Researcher: The target is a GNAT family acetyltransferase from Spiroplasma.

Target sequence: MEGINFRAVFNVDNKLFFDALLVRKKVFVDEQNVDITEEIDDFDDKAYHVVGYLLNEAVCCARIYSNDNKWYWGRIAVLGKYRGKKIGNKLMDFLKDFSKKELSLHEVYIHAQNYAVNFYEKNGFKKISDVYMDTNIEHVDMKLLIENED

Starting minibinder: QPPSPPDSLDEIRRRLFRIMVRLWQELAALAREGGDPRAEYERFFEMLEEFDRLWDEVAELERRASQ

The predicted pose of the binder on its target:
Amino acid sequence: MEGINFRAVFNVDNKLFFDALLVRKKVFVDEQNVDITEEIDDFDDKAYHVVGYLLNEAVCCARIYSNDNKWYWGRIAVLGKYRGKKIGNKLMDFLKDFSKKELSLHEVYIHAQNYAVNFYEKNGFKKISDVYMDTNIEHVDMKLLIENED
Amino acid sequence: QPPSPPDSLDEIRRRLFRIMVRLWQELAALAREGGDPRAEYERFFEMLEEFDRLWDEVAELERRASQ
């Protein structure tokens, strides 16, 4: 591990979930002005929560959940002072590996913020919708195919 | 369950965690009832920030105590 340690836990009965919530609040609510009442939804209780730690500091997060027989990555965030250090790419690598090995997934979906589409394309995602508005931010749906081993 | 000793740093950390779980459960229940729980969300995240700071302080105190 190049100085970052990723952990994933299911459900909300773990300190890691609260670490993820704090990263989400700092990025989505404080920085991007997402309405605080939109940040929490019913998927948190039935999701895998992922946090990347530098030493003991939570610096990035994601969650993985199922909805209508599709699997989604969401709430993907890196704290501002840690951007530009390839942490987002390392998070993508962890999410791919976890989805493949722990969940046996062949594909995953995201509701990507439009500004991050190029980042997701470089990580193997392809657009599957036109741009639309959600929480006053432009989004586009994207899909990643995950190659499984024999 | 057997009671934990009061005032241990580990017991303080466990109590902080239980408080946050309870606050989360109350917020989730309130959100299911509908309405506009903005003040409750704001209070929850204020408590979450304080929880994070206290968690780190207890961890630091434990490190000092073990030296």
């Amino acid at each position: 591990m190049e100085g970052i340690n990723f952990r994933a836990v299911f459900n909300v009965d773990n300190k890691l979930f609260f670490d993820a919530l704090l990263v989400r609040k700092k990025v989505f609510v404080d920085e991007q002005n997402v309405d605080i009442t939109e940040e929490i939804d019913d998927f948190d209780d039935k999701a895998y929560h992922v946090v990347g730690y530098l030493l003991n500091e939570a610096v990035c997060c994601a969650r993985i959940y199922s909805n209508d027989n599709k699997w989604y990555w969401g709430r993907i965030a890196v704290l501002g002072k840690y951007r530009g250090k390839k942490i987002g790419n390392k998070l993508m690598d962890f999410l791919k590996d976890f989805s493949k090995k722990e969940l046996s997934l062949h594909e995953v979906y995201i509701h990507a913020q439009n500004y991050a589409v190029n980042f997701y394309e470089k990580n193997g995602f392809k657009k599957i919708s036109d741009v639309y508005m959600d929480t006053n931010i432009e989004h586009v749906d994207m899909k990643l195919l995950i190659e499984n081993e024999d | 369950q057997p009671p934990s000793p009061p005032d241990s740093l580990d017991e303080i950390r466990r109590r902080l965690f239980r408080i946050m779980v309870r606050l989360w459960q109350e917020l989730a229940a309130l959100a299911r009832e509908g309405g506009d729980p903005r003040a409750e969300y704001e209070r929850f995240f204020e408590m979450l920030e304080e929880f994070d700071r206290l968690w780190d302080e207890v961890a630091e105190l434990e490190r000092r105590a073990s030296q």

Modeller: All structures and binding outcomes here come from computation, not from experiment.

Researcher: What does W24L do in the binder's first helix?

Modeller: It is expected to hurt. Tryptophan spreads across the target's V12, F17, F18, L21, I40 and D44, while leucine reaches only F17 and I40. This largely hydrophobic patch seems to need the broad ring.

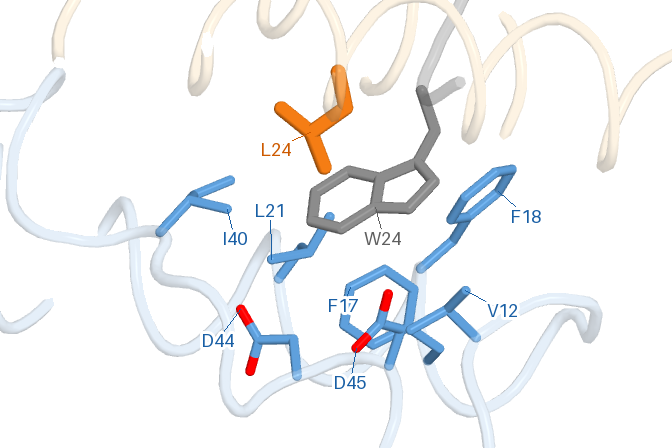
W24L beside target V12, F17, F18, L21, I40, D44 and D45, with the old side chain gray, the new one orange and target residues blue. In every panel, a dashed line is a polar contact in that particular model; only those that persist from model to model count as bonds in the text.

Researcher: And W24L together with Y41W, L48I and W55Y in the second helix?

Modeller: That mutant comes out far behind in the prediction. L24 holds only the target's F17, and I48 loses target L21, though W41 and Y55 keep their predecessors' partners. The binder's E49 also loses its salt bridge to target K25. Thinner packing is a plausible cause, but the blame can't be divided.

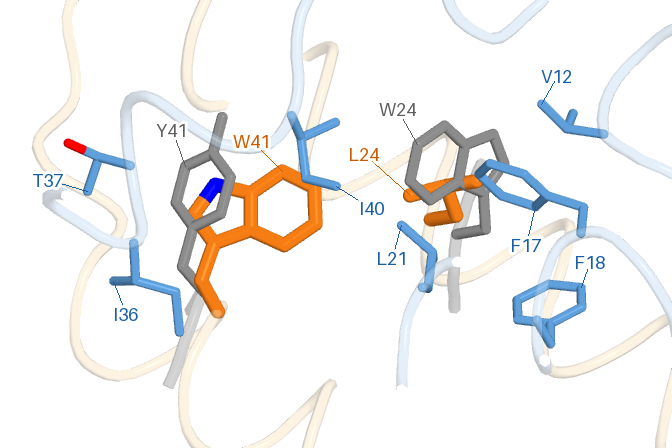
W24L and Y41W with target V12, F17, F18, L21, I36, T37 and I40.

Researcher: What about F51K, in the second helix?

Modeller: It is expected to hurt badly. Phenylalanine lies against the target's K15 and F18. Lysine finds no stable partner, and the binder's W55 loses K15 too. A flexible cation is probably a poor substitute beside an aromatic ring and another lysine.

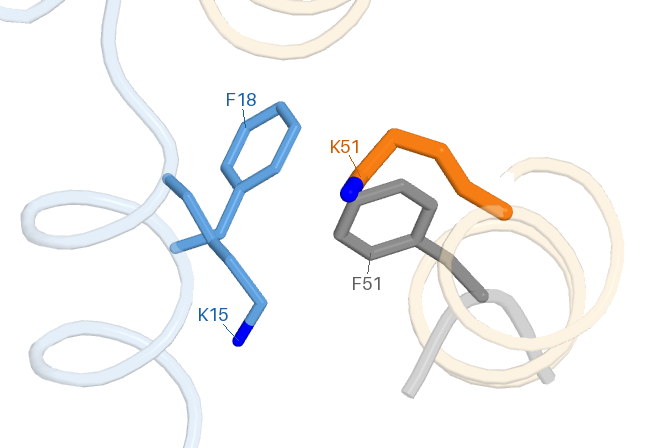
F51K near target K15 and F18.

Researcher: Suppose F17V, W24L, F51L and L54E go in together.

Modeller: The prediction puts that far behind. V17 loses the target's K15, L24 again covers little, and L51 makes no lasting contact. Position 54 is off the interface either way. Losing several aromatic rings probably costs more than a new salt bridge from binder D52 to target K15 repays.

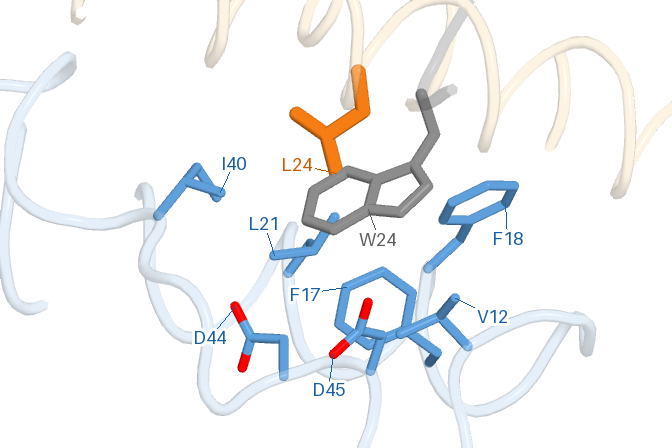
W24L with target V12, F17, F18, L21, I40, D44 and D45.

Researcher: How does W55Y fare alone?

Modeller: It comes out behind in the prediction. Tyrosine still rests on the target's K15, but the binder's F51 slips off target F18. The larger ring may help seat its neighbour one turn away.

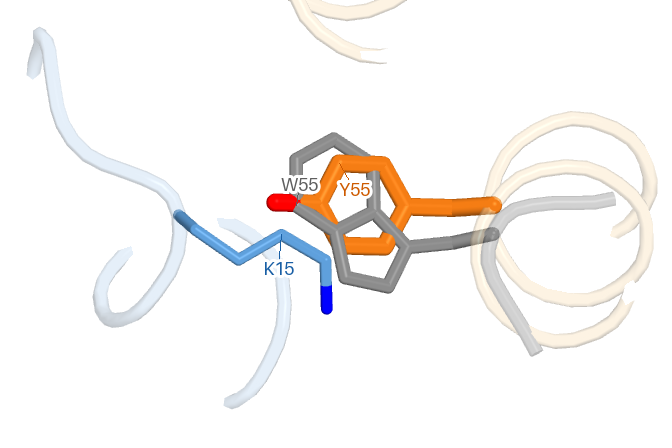
W55Y beside target K15.

Researcher: And F51A?

Modeller: Alanine is expected to hurt a great deal. It reaches neither K15 nor F18 on the target, and the binder's F17 and V21 lose target D13 and F18 respectively. With no charge introduced, this suggests that losing the ring is itself costly.

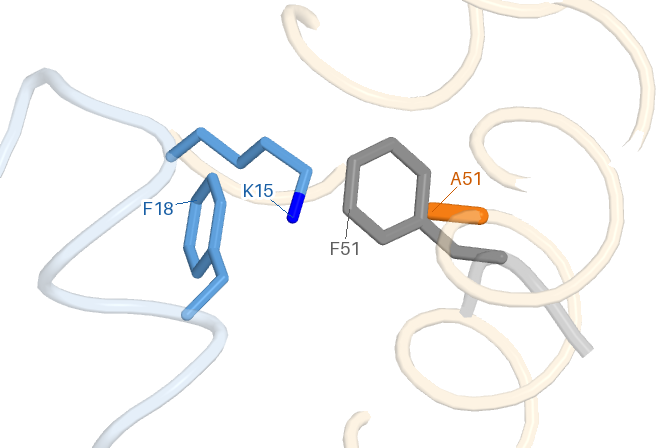
F51A near target K15 and F18.

Researcher: What happens with R32K, in the first helix?

Modeller: The prediction is about level, so arginine stays. Its salt bridge to the target's D45 disappears, and lysine forms nothing lasting instead. That pairing apparently contributes little.

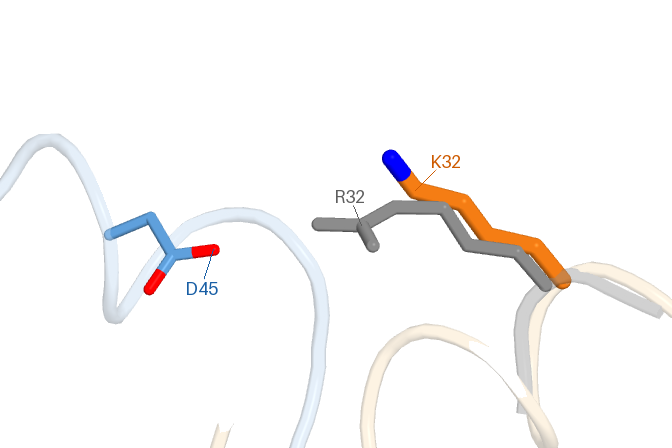
R32K near target D45.

Researcher: What about F45K, in the second helix?

Modeller: This mutant falls far behind in the prediction and can't be placed reliably on the target. Phenylalanine sits against the target's I36, I40 and K25. Lysine would put a charge among hydrocarbon side chains and beside a like charge, which may explain it.

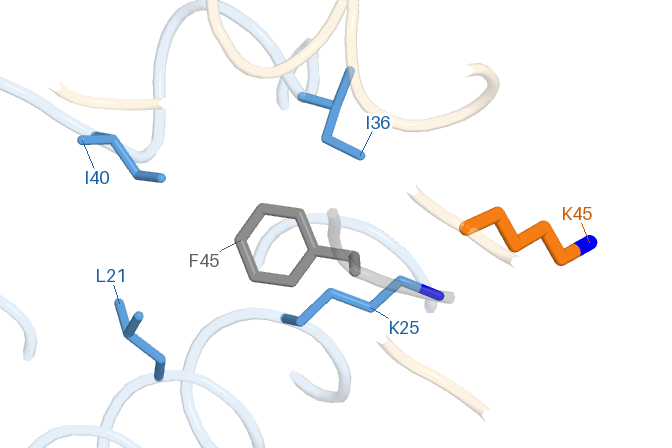
F45K laid onto the earlier design's pose, with target L21, K25, I36 and I40.

Researcher: And F51G?

Modeller: It is expected to hurt severely. Glycine has no side chain to offer the target's K15 or F18, and the binder's W24 loses F18 as well, although F44 picks it up. Glycine also tends to destabilize helices.

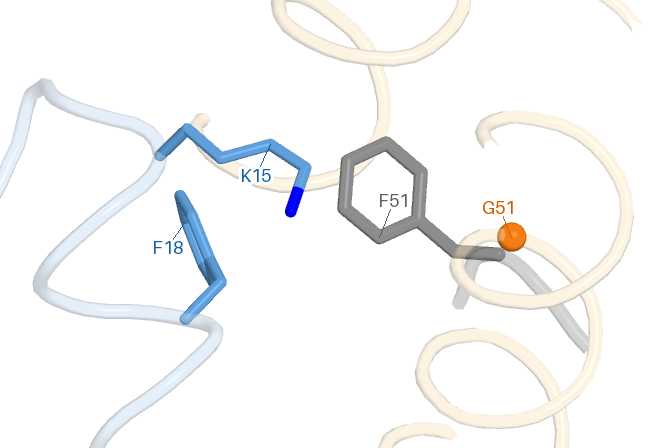
F51G near target K15 and F18.

Researcher: How does F51Q compare?

Modeller: It comes out behind the starting design in the prediction, though less than lysine, alanine or glycine. Glutamine also fails to hold the target's K15 and F18, while contacts shift elsewhere. Being sizeable, neutral and comfortable in a helix may soften the loss.

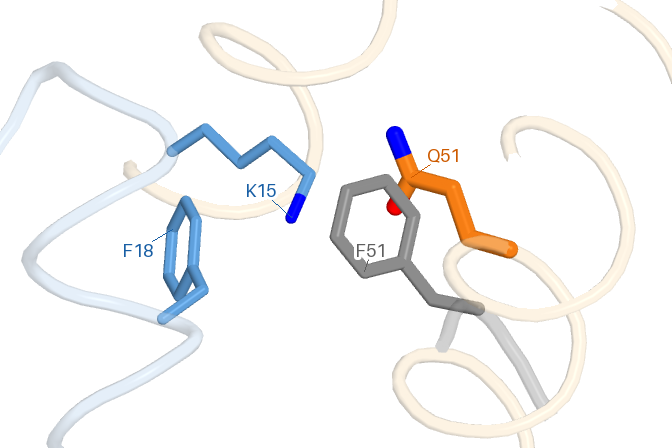
F51Q near target K15 and F18.

Researcher: Take R32S, R38L, Y41D and W55Y together.

Modeller: They are expected to hurt heavily, and the modelled placement is unreliable. The mutations remove the arginines that pair with the target's D45 and D35, and swap the ring on target I36, T37 and I40 for an acid. That could suit this acidic region poorly, but no single cause is isolated.

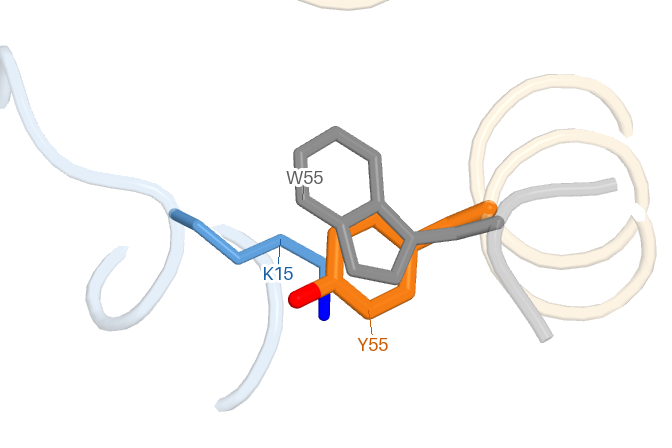
W55Y laid onto the earlier design's pose, beside target K15.

Researcher: What of F17N, R38D, E42L and E49M?

Modeller: That set lands far behind in the prediction, with no trustworthy binding arrangement. It gives up a ring against the target's D13, N14, K15 and F18, changes a partner of target I36, and removes the acid paired with target K25. Binder D38 might also repel target D35.

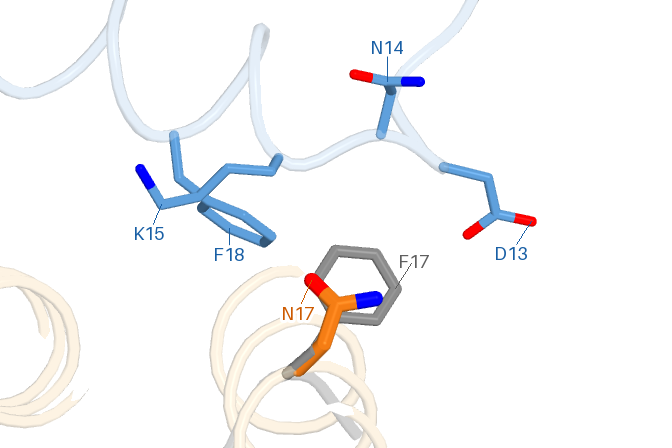
F17N laid onto the earlier design's pose, with target D13, N14, K15 and F18.

Researcher: What does A28Q do in the first helix?

Modeller: It is expected to help, and this becomes the best design so far. Alanine makes no lasting contact, whereas glutamine just brushes the target's I40, D41 and D45. A longer, neutral polar group plausibly suits that acidic edge, though such light contact explains little.

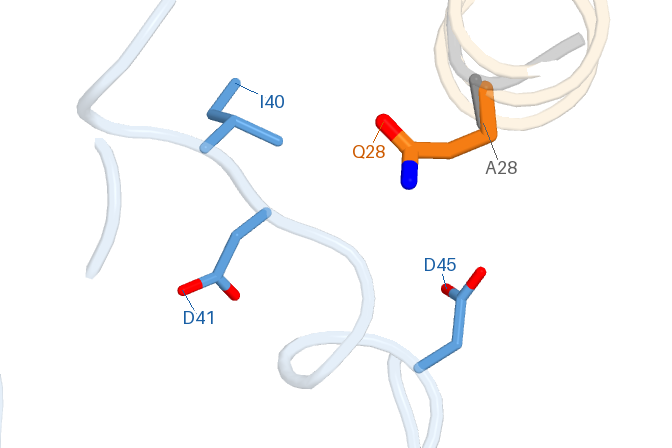
A28Q with target I40, D41 and D45.

Researcher: With Q28 kept, what about Y41E?

Modeller: It comes out behind the best design so far in the prediction. Tyrosine covers the target's I36, T37 and I40, but glutamate keeps only I36. It offers less nonpolar surface and brings negative charge to an acidic neighbourhood.

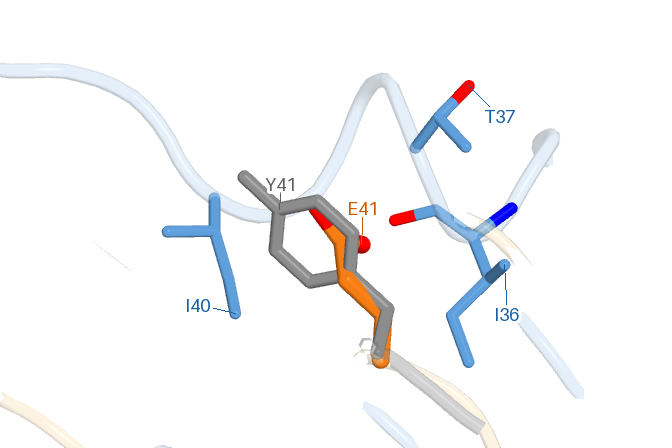
Y41E with target I36, T37 and I40.

Researcher: And E46D, in the second helix?

Modeller: No real change is predicted, and glutamate stays. Neither acid engages the target, and the charge is conserved.

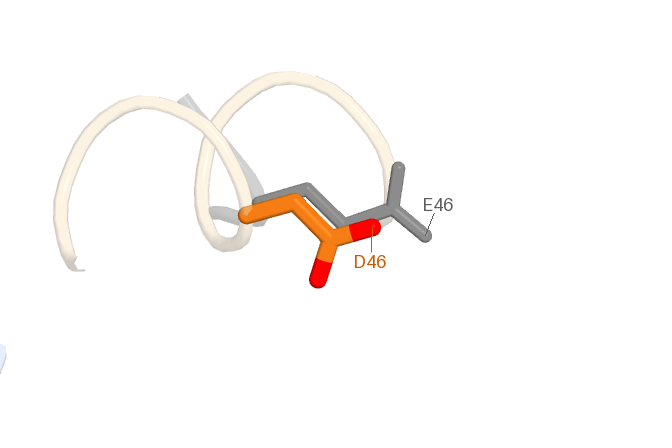
E46D, with no target residue close enough to be drawn.

Researcher: How about F17Y, Y41I, L48D and R63N together?

Modeller: They are expected to hurt greatly. Y17 gains a hydrogen bond to the target's D13 backbone but loses K15 and F18. I41 keeps tyrosine's partners, and position 63 stays clear. D48 loses target L21 and sets a charge against F18 and L22, while the binder's E49 loses its salt bridge. That aspartate is a reasonable suspect, though it isn't tested alone.

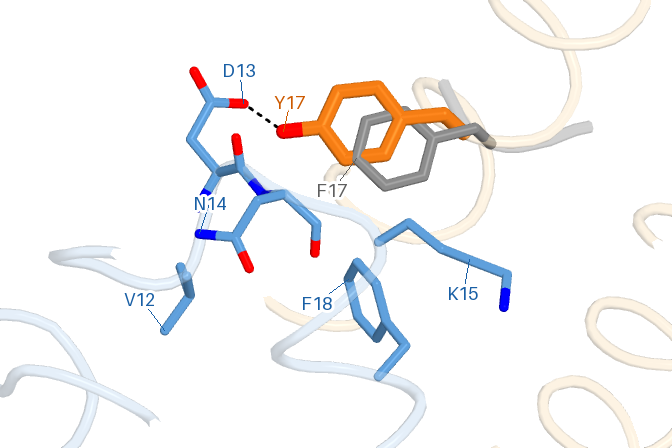
F17Y with target V12, D13, N14, K15 and F18.

Researcher: What does F44M do in the second helix?

Modeller: The prediction has it behind. In the best design so far, phenylalanine contacts the target's F18 and L21, while methionine only grazes L21. Hydrophobicity alone seems insufficient without the ring's shape.

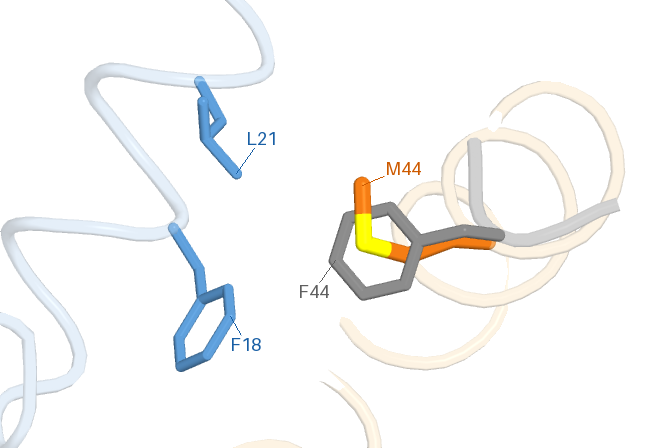
F44M near target F18 and L21.

Researcher: And A31R, in the first helix?

Modeller: It comes out ahead in the prediction and joins Q28 in the best design so far. Where alanine has no partner, arginine lies along the target's I40 and D41 and forms a salt bridge with D42. The binder's R32 also pairs with D42, and Q28 hydrogen bonds to the target's D41 backbone. A long cation appears well matched to this acidic stretch.

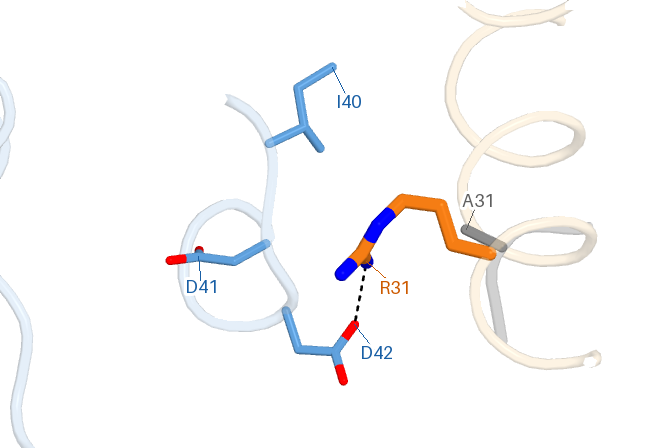
A31R with target I40, D41 and D42.

Researcher: On that background, what about F17V, L48I, D52N and W55Y?

Modeller: The combination is expected to help and is carried forward. Binder D52 sits near the like charge of target D19, whereas N52 hydrogen bonds to both D19 and K15. The binder's D56 gains a salt bridge to K15, though it also approaches D19. V17 keeps only target N14 and K15, I48 loses L21, Y55 stays on K15, and binder F51 loses its contacts. Relieving repulsion at 52 is an attractive explanation, especially as W55Y alone comes out behind, but no mutant isolates it.

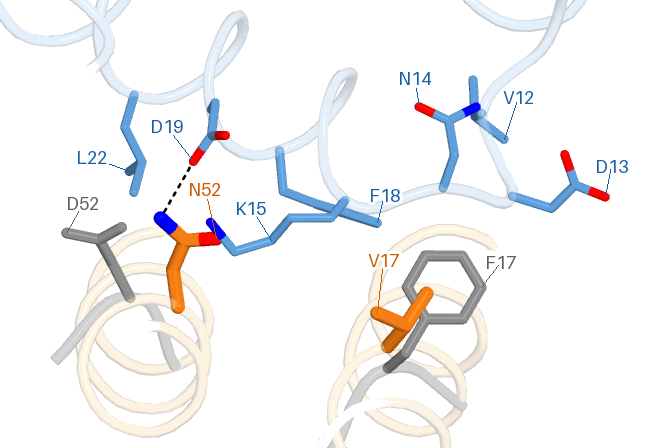
F17V and D52N with target V12, D13, N14, K15, F18, D19 and L22.

Researcher: Which design is best overall?

Modeller: That last one, carrying F17V, A28Q, A31R, L48I, D52N and W55Y. It comes out far ahead of the start in the prediction, with a confidently modelled interface.

Final sequence: QPPSPPDSLDEIRRRLVRIMVRLWQELQALRREGGDPRAEYERFFEMIEEFNRLYDEVAELERRASQ

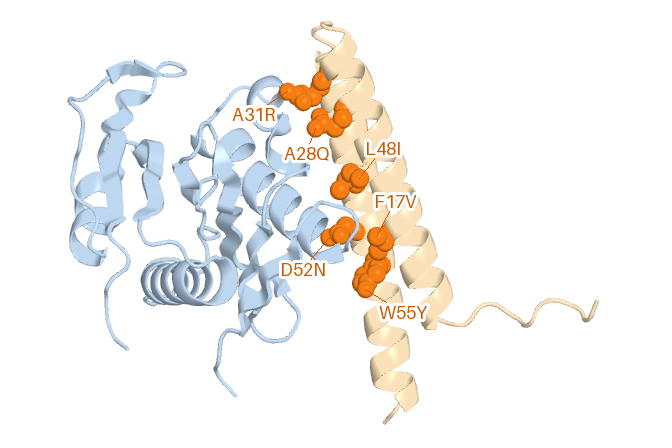
The final complex, with the target pale blue, the binder pale orange and side chains that differ from the start as orange spheres.

Researcher: So what does this target want from a binder?

Modeller: The predictions favor a hydrophobic centre with matched polar edges. Binder W24, Y41, F44 and F45 supply rings for the surface around target F17, F18, L21, I36 and I40, with nonpolar M20, V21 and I48 alongside. Phenylalanine is favored at 51 wherever it is changed, although it has no steady contact in the final model.

At the edges, they favor glutamine at binder 28 and arginine at 31, facing the target's acidic D41, D42 and D45. Binder R38 and E49 keep salt bridges to target D35 and K25, and a neutral amide at 52 fits between target K15 and D19, though none of these is tested alone. Conservative swaps at binder 32 and 46 matter little. The predictions argue against shrinking the central rings or putting charges at binder 41, 45, 51 and probably 48.